Mutating a nanobody against archaeal ribosomal protein L14e

A glutamate on a beta strand is the lone acidic residue at this site on L14e, a protein of the archaeal 50S ribosomal subunit. The site also takes in a loop bearing two leucines and an arginine, and a methionine and isoleucine in a helix near the chain's end. All structures and binding effects here are computed estimates that no experiment has tested.

Target sequence: MVVERGRVCTKLLGREAGNICAITERVDKNFAMVVGPNVRKRRCNITHLELHDTKLELPDEASDDDFINELTKMIQ

Starting nanobody: QVQLQESGGGLVQAGGSLRLSCAAAGRTSSIYLMGWFRQAPGKEREFVGTMLWSTGRTYYADSVKGRFIISRDNAKNTVYLQMNSLKPEDTAVYYCAAFVPLSSLTVLKQYWGQGTQVTVSS

Here is the predicted structure of the unmutated complex.
């Protein structure tokens, strides 16, 4: 799995553990920014994420809310 | 449907140890993540630690790292929390949680136990 914008993940620790999110940006080799319907926008250590095969296909200019909306559709 | 049963809570003196158990029953074959959370009176629920079921890898809150150890018994679908060097600040109701794929492998339904009280006296 590639650590990249649009990568769907599950948080493995913290208050939001078990919640779906997506990477909006890779910050550096160790950190990525994530957002999700029940995951606040935060810098997150990549090793604290379980990466999934699913990647959201959104335009480069998509907002964080666009990512959240797509993930919400997956939850139903 | 998954049912979770915690056990092992009680009263212990500071510096002591307790071992909590959480047994999962029901449709347990696809548990993705299991772990422990705690809630002290008047405070929000706090993350303690989780285990990714596929690999057994564990993750801990900084406040418990090095003192608490999560382990499992795969045959019994049971997760354990070994709590060492307990402090009064560890006093809380401890909840077991299991995270199970719902309609896709990336969307998890949460199941929670009833909680078990841990009281650490000074």
């Amino acid at each position: 799995m590639v650590v990249e914008r649009g990568r769907v993940c599950t948080k493995l620790l913290g208050r939001e553990a078990g919640n779906i999110c997506a990477i909006t940006e890779r910050v550096d080799k160790n950190f990525a920014m994530v957002v999700g319907p029940n995951v606040r926008k935060r810098r997150c250590n990549i090793t604290h994420l379980e990466l999934h095969d699913t990647k959201l296909e959104l335009p480069d200019e998509a907002s964080d809310d666009d990512f959240i909306n797509e993930l919400t559709k997956m939850i139903q | 449907q998954v049912q979770l049963q915690e056990s092992g809570g009680g009263l212990v003196q500071a510096g002591g140890s307790l071992r909590l158990s959480c047994a999962a029953a029901g449709r347990t074959s696809s548990i993705y993540l299991m772990g422990w959370f705690r809630q002290a009176p008047g405070k929000e629920r706090e993350f303690v630690g989780t285990m990714l079921w596929s690999t057994g890898r564990t993750y801990y809150a900084d406040s418990v790292k090095g003192r608490f150890i999560i382990s499992r018994d795969n045959a019994k679908n049971t997760v354990y929390l070994q709590m060492n060097s307990l402090k009064p600040e560890d006093t809380a109701v401890y909840y077991c949680a299991a995270f199970v794929p719902l309609s896709s492998l990336t969307v998890l339904k949460q199941y929670w136990g009833q909680g078990t009280q841990v009281t650490v006296s000074s």

Numbering is sequential along each chain, not by an antibody scheme. At the start, the binder's framework meets the target loop: Glu44 forms a salt bridge with target Arg15, and Phe47 lies against target Leu13, Gly14 and Ala17. CDR1 reaches target Glu50, CDR2 covers target Leu12, and CDR3 stretches from target Ala17 to the helix residues Met74 and Ile75. Each trial mutates the running best, initially this design, and is compared with it.

Trial 1. L33R+Q110I changes Leu33 in CDR1, which grazes target Lys11, Leu12 and Gly18, and Gln110 in CDR3, which hydrogen-bonds to target Asn19. The variant ranks far lower, and no reliable complex emerges. Arginine may fit poorly beside a lysine and a leucine, and isoleucine has no side-chain hydrogen-bonding group, but the two effects cannot be separated.

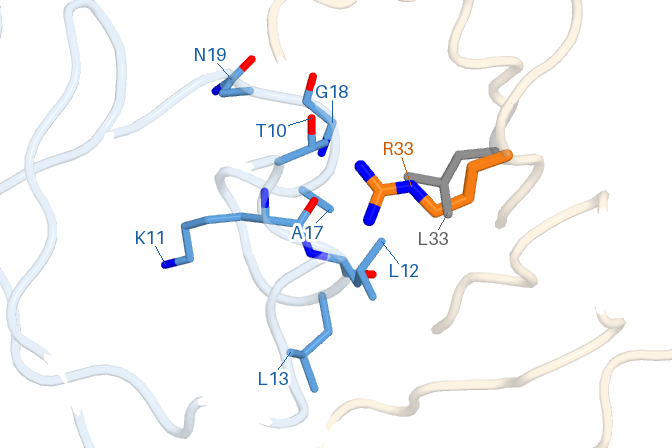
L33R overlaid on the earlier pose near target Lys11, Leu12 and Gly18, with the old side chain gray, the new one orange and target residues blue. The close-ups each come from a single predicted structure, whose polar contacts are dashed; the discussion ignores those that don't recur across predictions.

Trial 2. Y59D replaces the CDR2 tyrosine that rests against target Leu12 and Leu13. Predicted binding is much weaker, and the binder has no well-defined placement. The likely cost is trading a broad ring that covers both leucines for a short, charged group that prefers water.

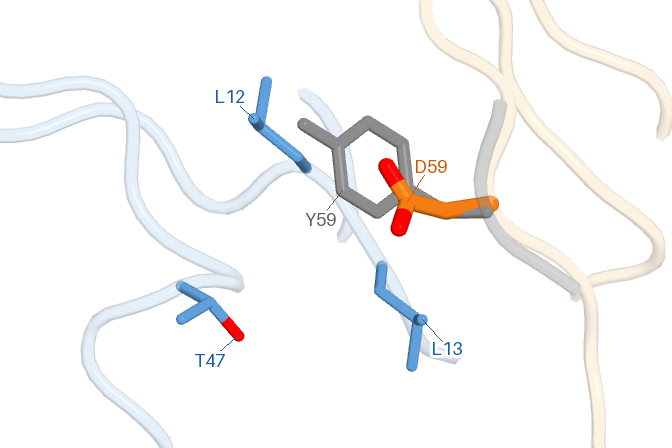
Y59D beside target Leu12, Leu13 and Thr47.

Trial 3. Y59T+T106S+L108V shrinks Tyr59, on the target's leucine pair, and two CDR3 residues: Thr106, against target Val8 and His52, and Leu108, over target Gly18. The combination is predicted to be strongly deleterious and yields no trustworthy structure. Each mutation removes carbon from a contact, so lost packing is plausible, though no single position can be blamed.

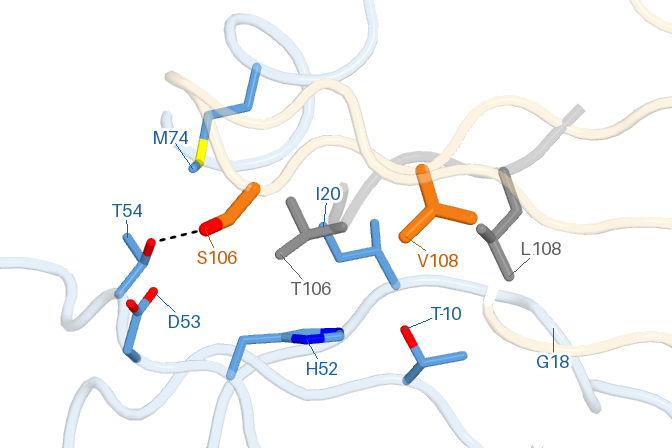
T106S and L108V near target Gly18, Ile20, His52 and Met74.

Trial 4. L52N alters binder Leu52 in CDR2, which only brushes target Leu12 and Glu50. The design ranks far lower, with its docking left uncertain. Such light contacts hardly explain so large an effect. Asparagine is similar in size but polar, suggesting that nonpolar character matters here, perhaps also for the shape of CDR2.

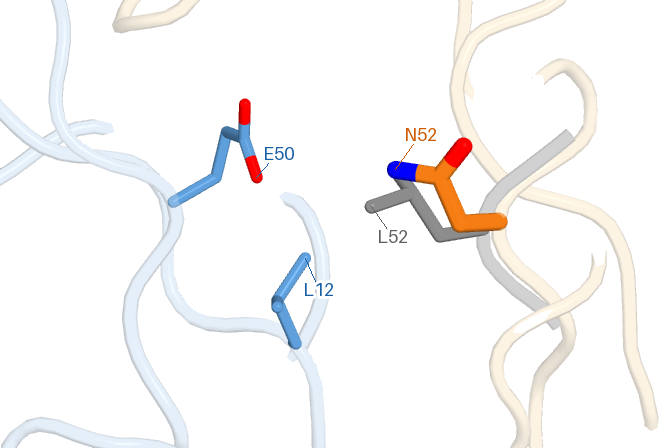
L52N superimposed on the earlier pose, with target Leu12 and Glu50.

Trial 5. Y32R swaps the CDR1 tyrosine that lies against target Thr10 and Glu50. The mutation is predicted to strengthen binding and enters the running best. Arg32 forms a salt bridge with target Glu50, while binder Thr106 loses its contact with target Val8. A positive charge on a long, flexible side chain probably complements the carboxylate better than a neutral ring does.

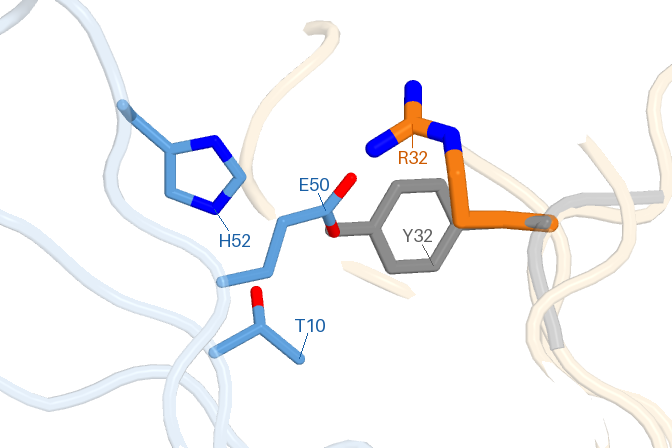
Y32R with target Thr10, Glu50 and His52.

Trial 6. L52W enlarges binder Leu52, at the edge of target Leu12 and Glu50. Predicted binding is far weaker, and the model cannot settle on an arrangement. Tryptophan is largely nonpolar, so that property alone seems insufficient. Taken with the asparagine result, this suggests the position needs both leucine's shape and its hydrophobicity.

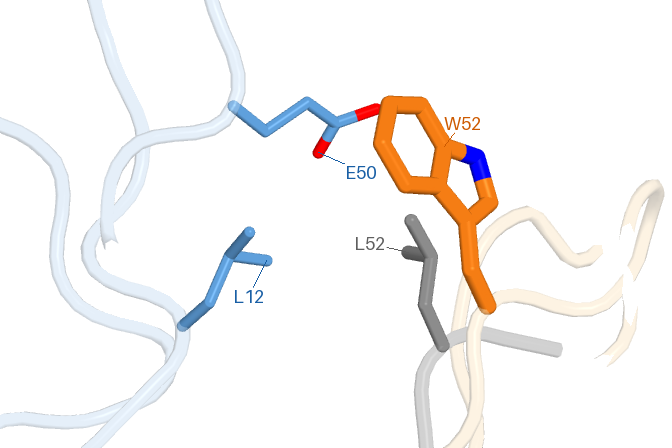
L52W next to target Leu12 and Glu50.

Trial 7. L52S+F99I changes the same lightly touching leucine and Phe99 in CDR3, whose ring covers target Ala17 and Gly18. The pair ranks far lower and gives no dependable binding geometry. Serine removes nonpolar bulk, and branched isoleucine may lie less neatly than a flat ring on these small residues. Either could be responsible.

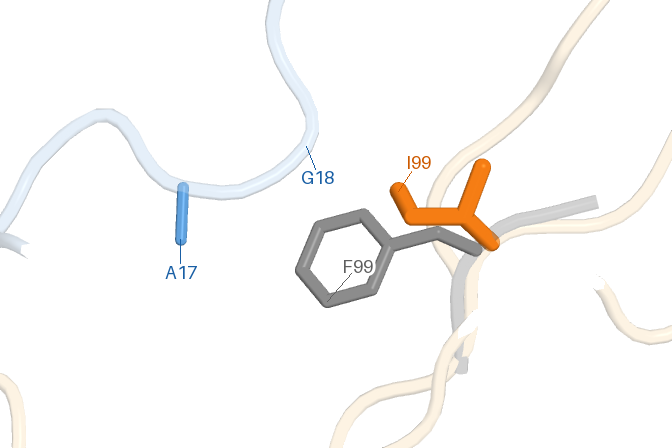
F99I placed on the earlier pose, with target Ala17 and Gly18.

Trial 8. T50F+L108T replaces binder Thr50 in CDR2, which hydrogen-bonds to the backbone of target Leu12, and Leu108, which sits on target Gly18. Together they are predicted to weaken binding greatly, leaving the complex poorly defined. Phenylalanine adds bulk and lacks the hydroxyl for that bond, while threonine offers less cover for the glycine. Their shares of the loss are unknown.

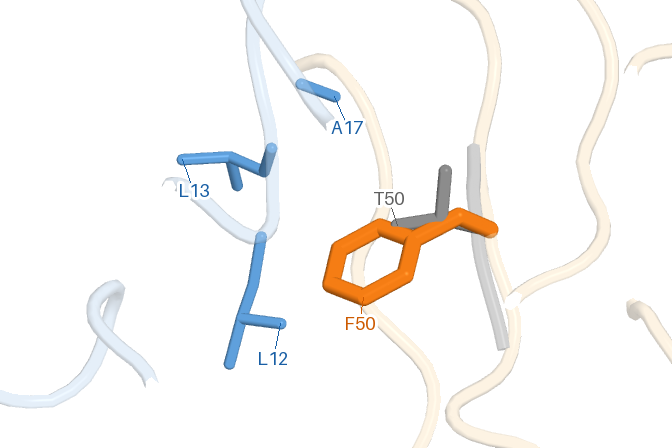
T50F overlaid on the earlier pose beside target Leu12, Leu13 and Ala17.

Trial 9. L52Y+L108D mutates two binder leucines, one skimming target Leu12 and Glu50 and the other covering target Gly18. The predicted effect is strongly deleterious, with no credible docking. Tyrosine may crowd position 52, as tryptophan might, and aspartate would bring a charge to a spot with no evident partner for it. This trial isolates neither explanation.

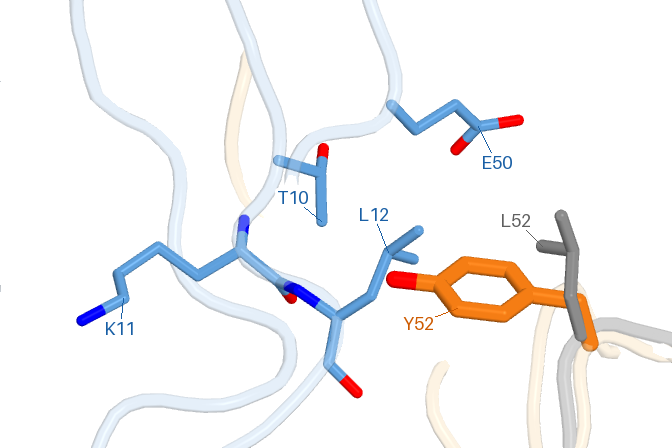
L52Y superimposed on the earlier pose near target Thr10, Lys11, Leu12 and Glu50.

Trial 10. F99W+T106L enlarges two CDR3 residues: Phe99, on target Ala17 and Gly18, and Thr106, which in the running best touches target Ile20, His52 and Met74. The variant ranks far higher, and both mutations are carried forward. Trp99 keeps the ring's packing and adds a hydrogen bond to the backbone of target Ala17, presumably through its indole NH. Leu106 lies against target His52, Thr54 and Met74, while binder Gln110 loses its bond to target Asn19. The new backbone bond and the fuller nonpolar side chain could both help, so the credit belongs to the pair.

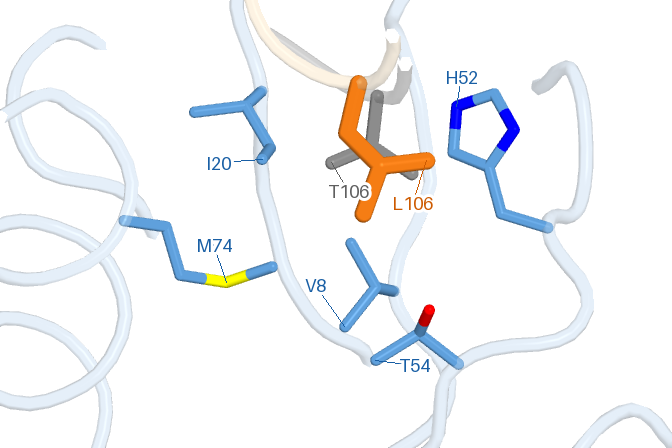
T106L among target Val8, Ile20, His52, Thr54 and Met74.

Trial 11. S103G+S104Q changes adjacent CDR3 serines. Ser103 has no consistent contact with the target, and Ser104 just reaches target Met74. The pair is predicted to be neutral and is not kept. Neither new residue engages the target consistently. Binder Leu106 picks up target Val8 and binder Val107 picks up target Ile20, but these added contacts bring no clear gain.

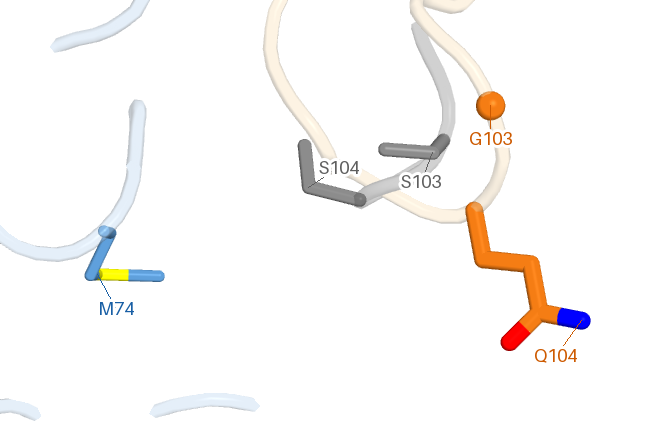
S103G and S104Q with target Met74.

Trial 12. T55S+S104Q trims binder Thr55 in CDR2, which has no lasting target contact, and lengthens Ser104, at the fringe of target Met74. The design ranks about level, so the running best stands. Ser55 makes no stable contact either, and Gln104 only grazes the methionine. Both positions probably remain exposed enough to accept another polar residue.

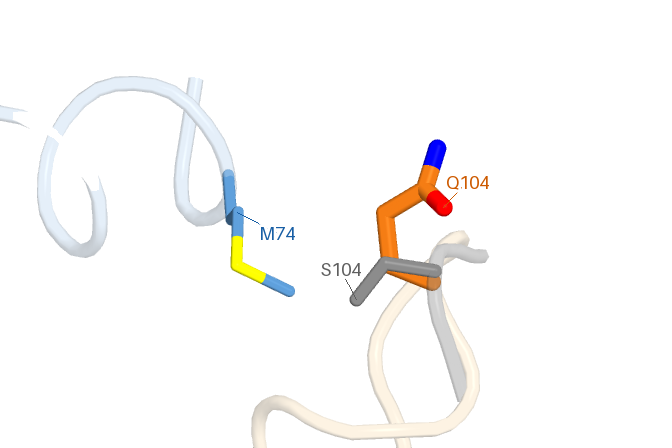
S104Q near target Met74.

Trial 13. S104Q alone replaces the serine that brushes target Met74. Predicted binding is essentially unchanged, and the mutation is not adopted. Gln104 finds no steady partner, which fits the view that extra length accomplishes little here by itself.

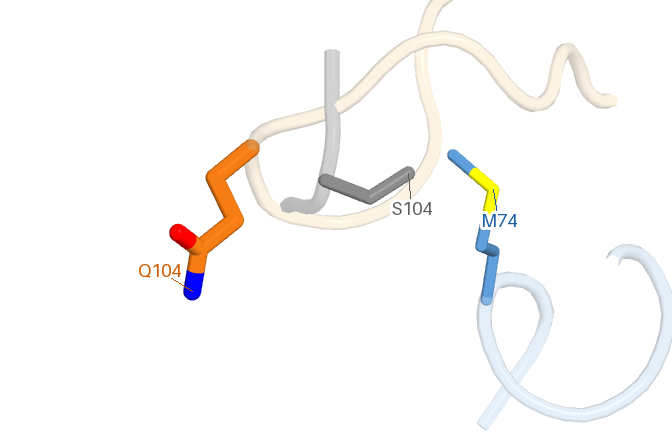
S104Q shown with target Met74.

Trial 14. S104Q+V107N+Q110K changes three CDR3 residues: Ser104, close to target Met74; Val107, against target Ile75; and Gln110, which by now has no regular target contact. The combination is predicted to be beneficial and becomes the running best. Asn107 keeps the contact with target Ile75 and adds a hydrogen bond to its backbone. Gln104 also meets that isoleucine, while Lys110 has no steady partner. Elsewhere, binder Leu52 settles against target Glu50, and binder Leu106 against target Ile20. The new hydrogen bond is a plausible cause, since S104Q alone is neutral, but V107N is not tested separately.

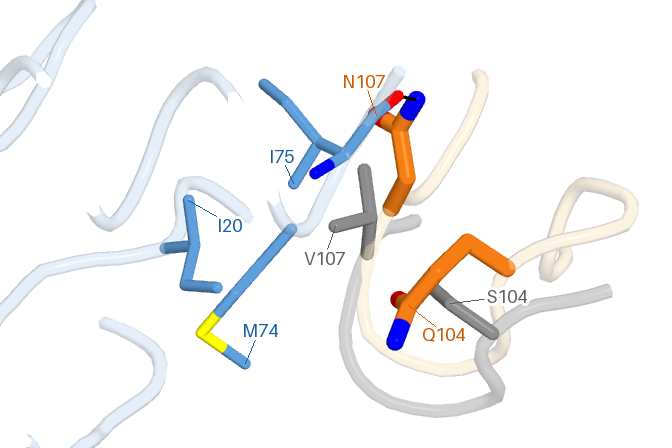
V107N and S104Q beside target Ile20, Met74 and Ile75.

Trial 15. Y59G+W99D+L106F replaces Tyr59, on target Leu12 and Leu13; Trp99, which covers target Ala17 and Gly18 and bonds to the alanine's backbone; and Leu106, against target Ile20 and His52. The variant ranks far lower and has no convincing bound structure. Removing two aromatic contacts could account for this, so the trial says little about phenylalanine at 106.

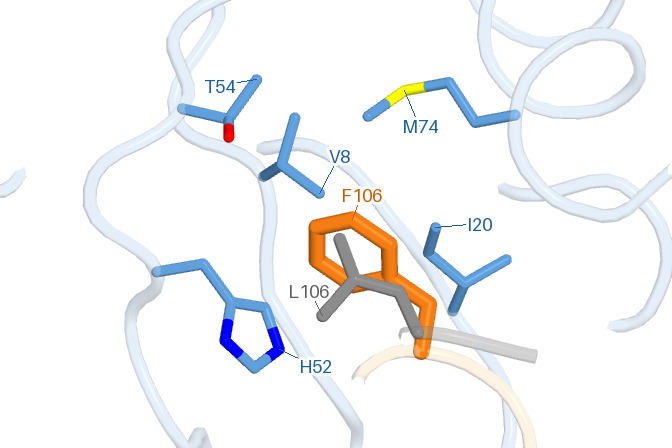
L106F among target Val8, Ile20, His52, Thr54 and Met74.

Trial 16. R32N replaces the CDR1 arginine that forms a salt bridge with target Glu50. Predicted binding is weaker, so arginine stays. Asn32 still hydrogen-bonds to the glutamate. Binder Phe47 gains contact with target Ala17, but binder Leu52 loses its packing against target Glu50, as does binder Gln104 against target Ile75. Arginine outranks both tyrosine and asparagine, suggesting that charge pairing is worth more here than packing or a neutral hydrogen bond.

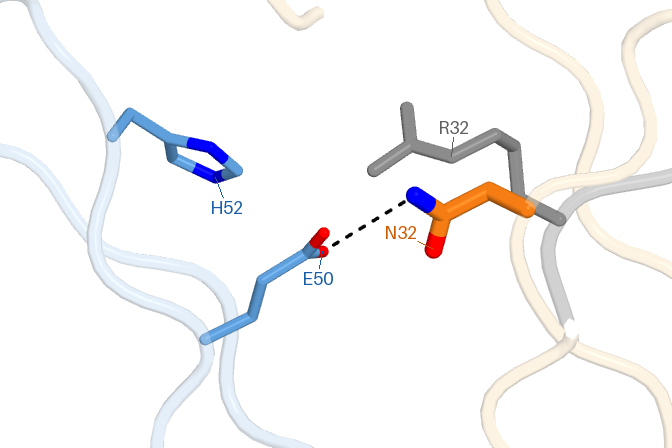
R32N with target Glu50 and His52.

Trial 17. L52S+Y59H+N107Q changes binder Leu52, now resting on target Leu12 and Glu50; Tyr59, on the target's leucine pair; and Asn107, bonded to the backbone of target Ile75. The set is predicted to weaken binding greatly and is dropped. Ser52 has no stable target contact, and binder Gln104 slips off target Ile75. His59 keeps both leucines and adds target His48, while Gln107 preserves the backbone bond and packing. Losing binder Leu52 is the likeliest cause given the earlier trials, although the more polar ring at 59 or the longer amide at 107 may contribute.

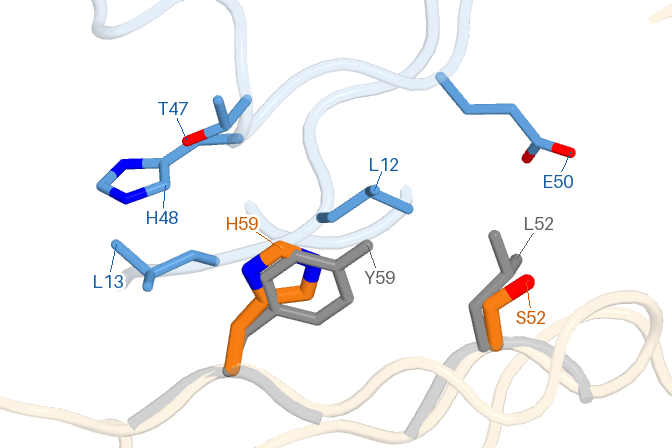
Y59H and L52S near target Leu12, Leu13, Thr47, His48 and Glu50.

The best design overall comes from trial 14 and carries Y32R+F99W+S104Q+T106L+V107N+Q110K. It ranks far higher than the starting nanobody, and its interface is predicted with confidence.

Final nanobody: QVQLQESGGGLVQAGGSLRLSCAAAGRTSSIRLMGWFRQAPGKEREFVGTMLWSTGRTYYADSVKGRFIISRDNAKNTVYLQMNSLKPEDTAVYYCAAWVPLSQLLNLKKYWGQGTQVTVSS

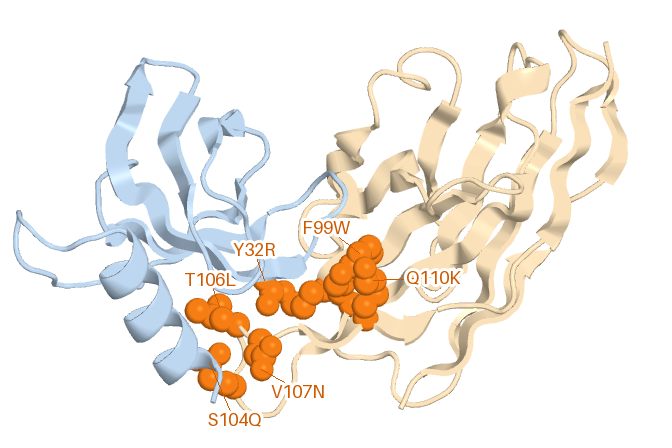
The final complex, with the target pale blue, the binder pale orange and side chains that differ from the start as orange spheres.

The predictions favor a binder that covers the target's leucine pair and meets the nearby charges with opposite ones. At binder position 32 they favor arginine, paired with target Glu50. Binder Glu44 pairs with target Arg15 and binder Phe47 covers target Leu13 and Gly14, though neither is tested by mutation. Around target Leu12, the preferred set is tyrosine at 59, leucine at 33 and 52, and threonine at 50 for its backbone hydrogen bond. Of these, only positions 52 and 59 are tested singly.

In CDR3, the predictions favor tryptophan at 99 and leucine at 108 over target Ala17 and Gly18, leucine at 106 against target Ile20 and His52, and asparagine at 107 to reach the backbone of target Ile75. These preferences all come from combined mutations. Binder positions 55, 103 and 104 appear tolerant of the changes tried. The models argue most clearly against a polar or bulky aromatic replacement for binder Leu52, an acidic residue at 59, and giving up the positive charge at 32.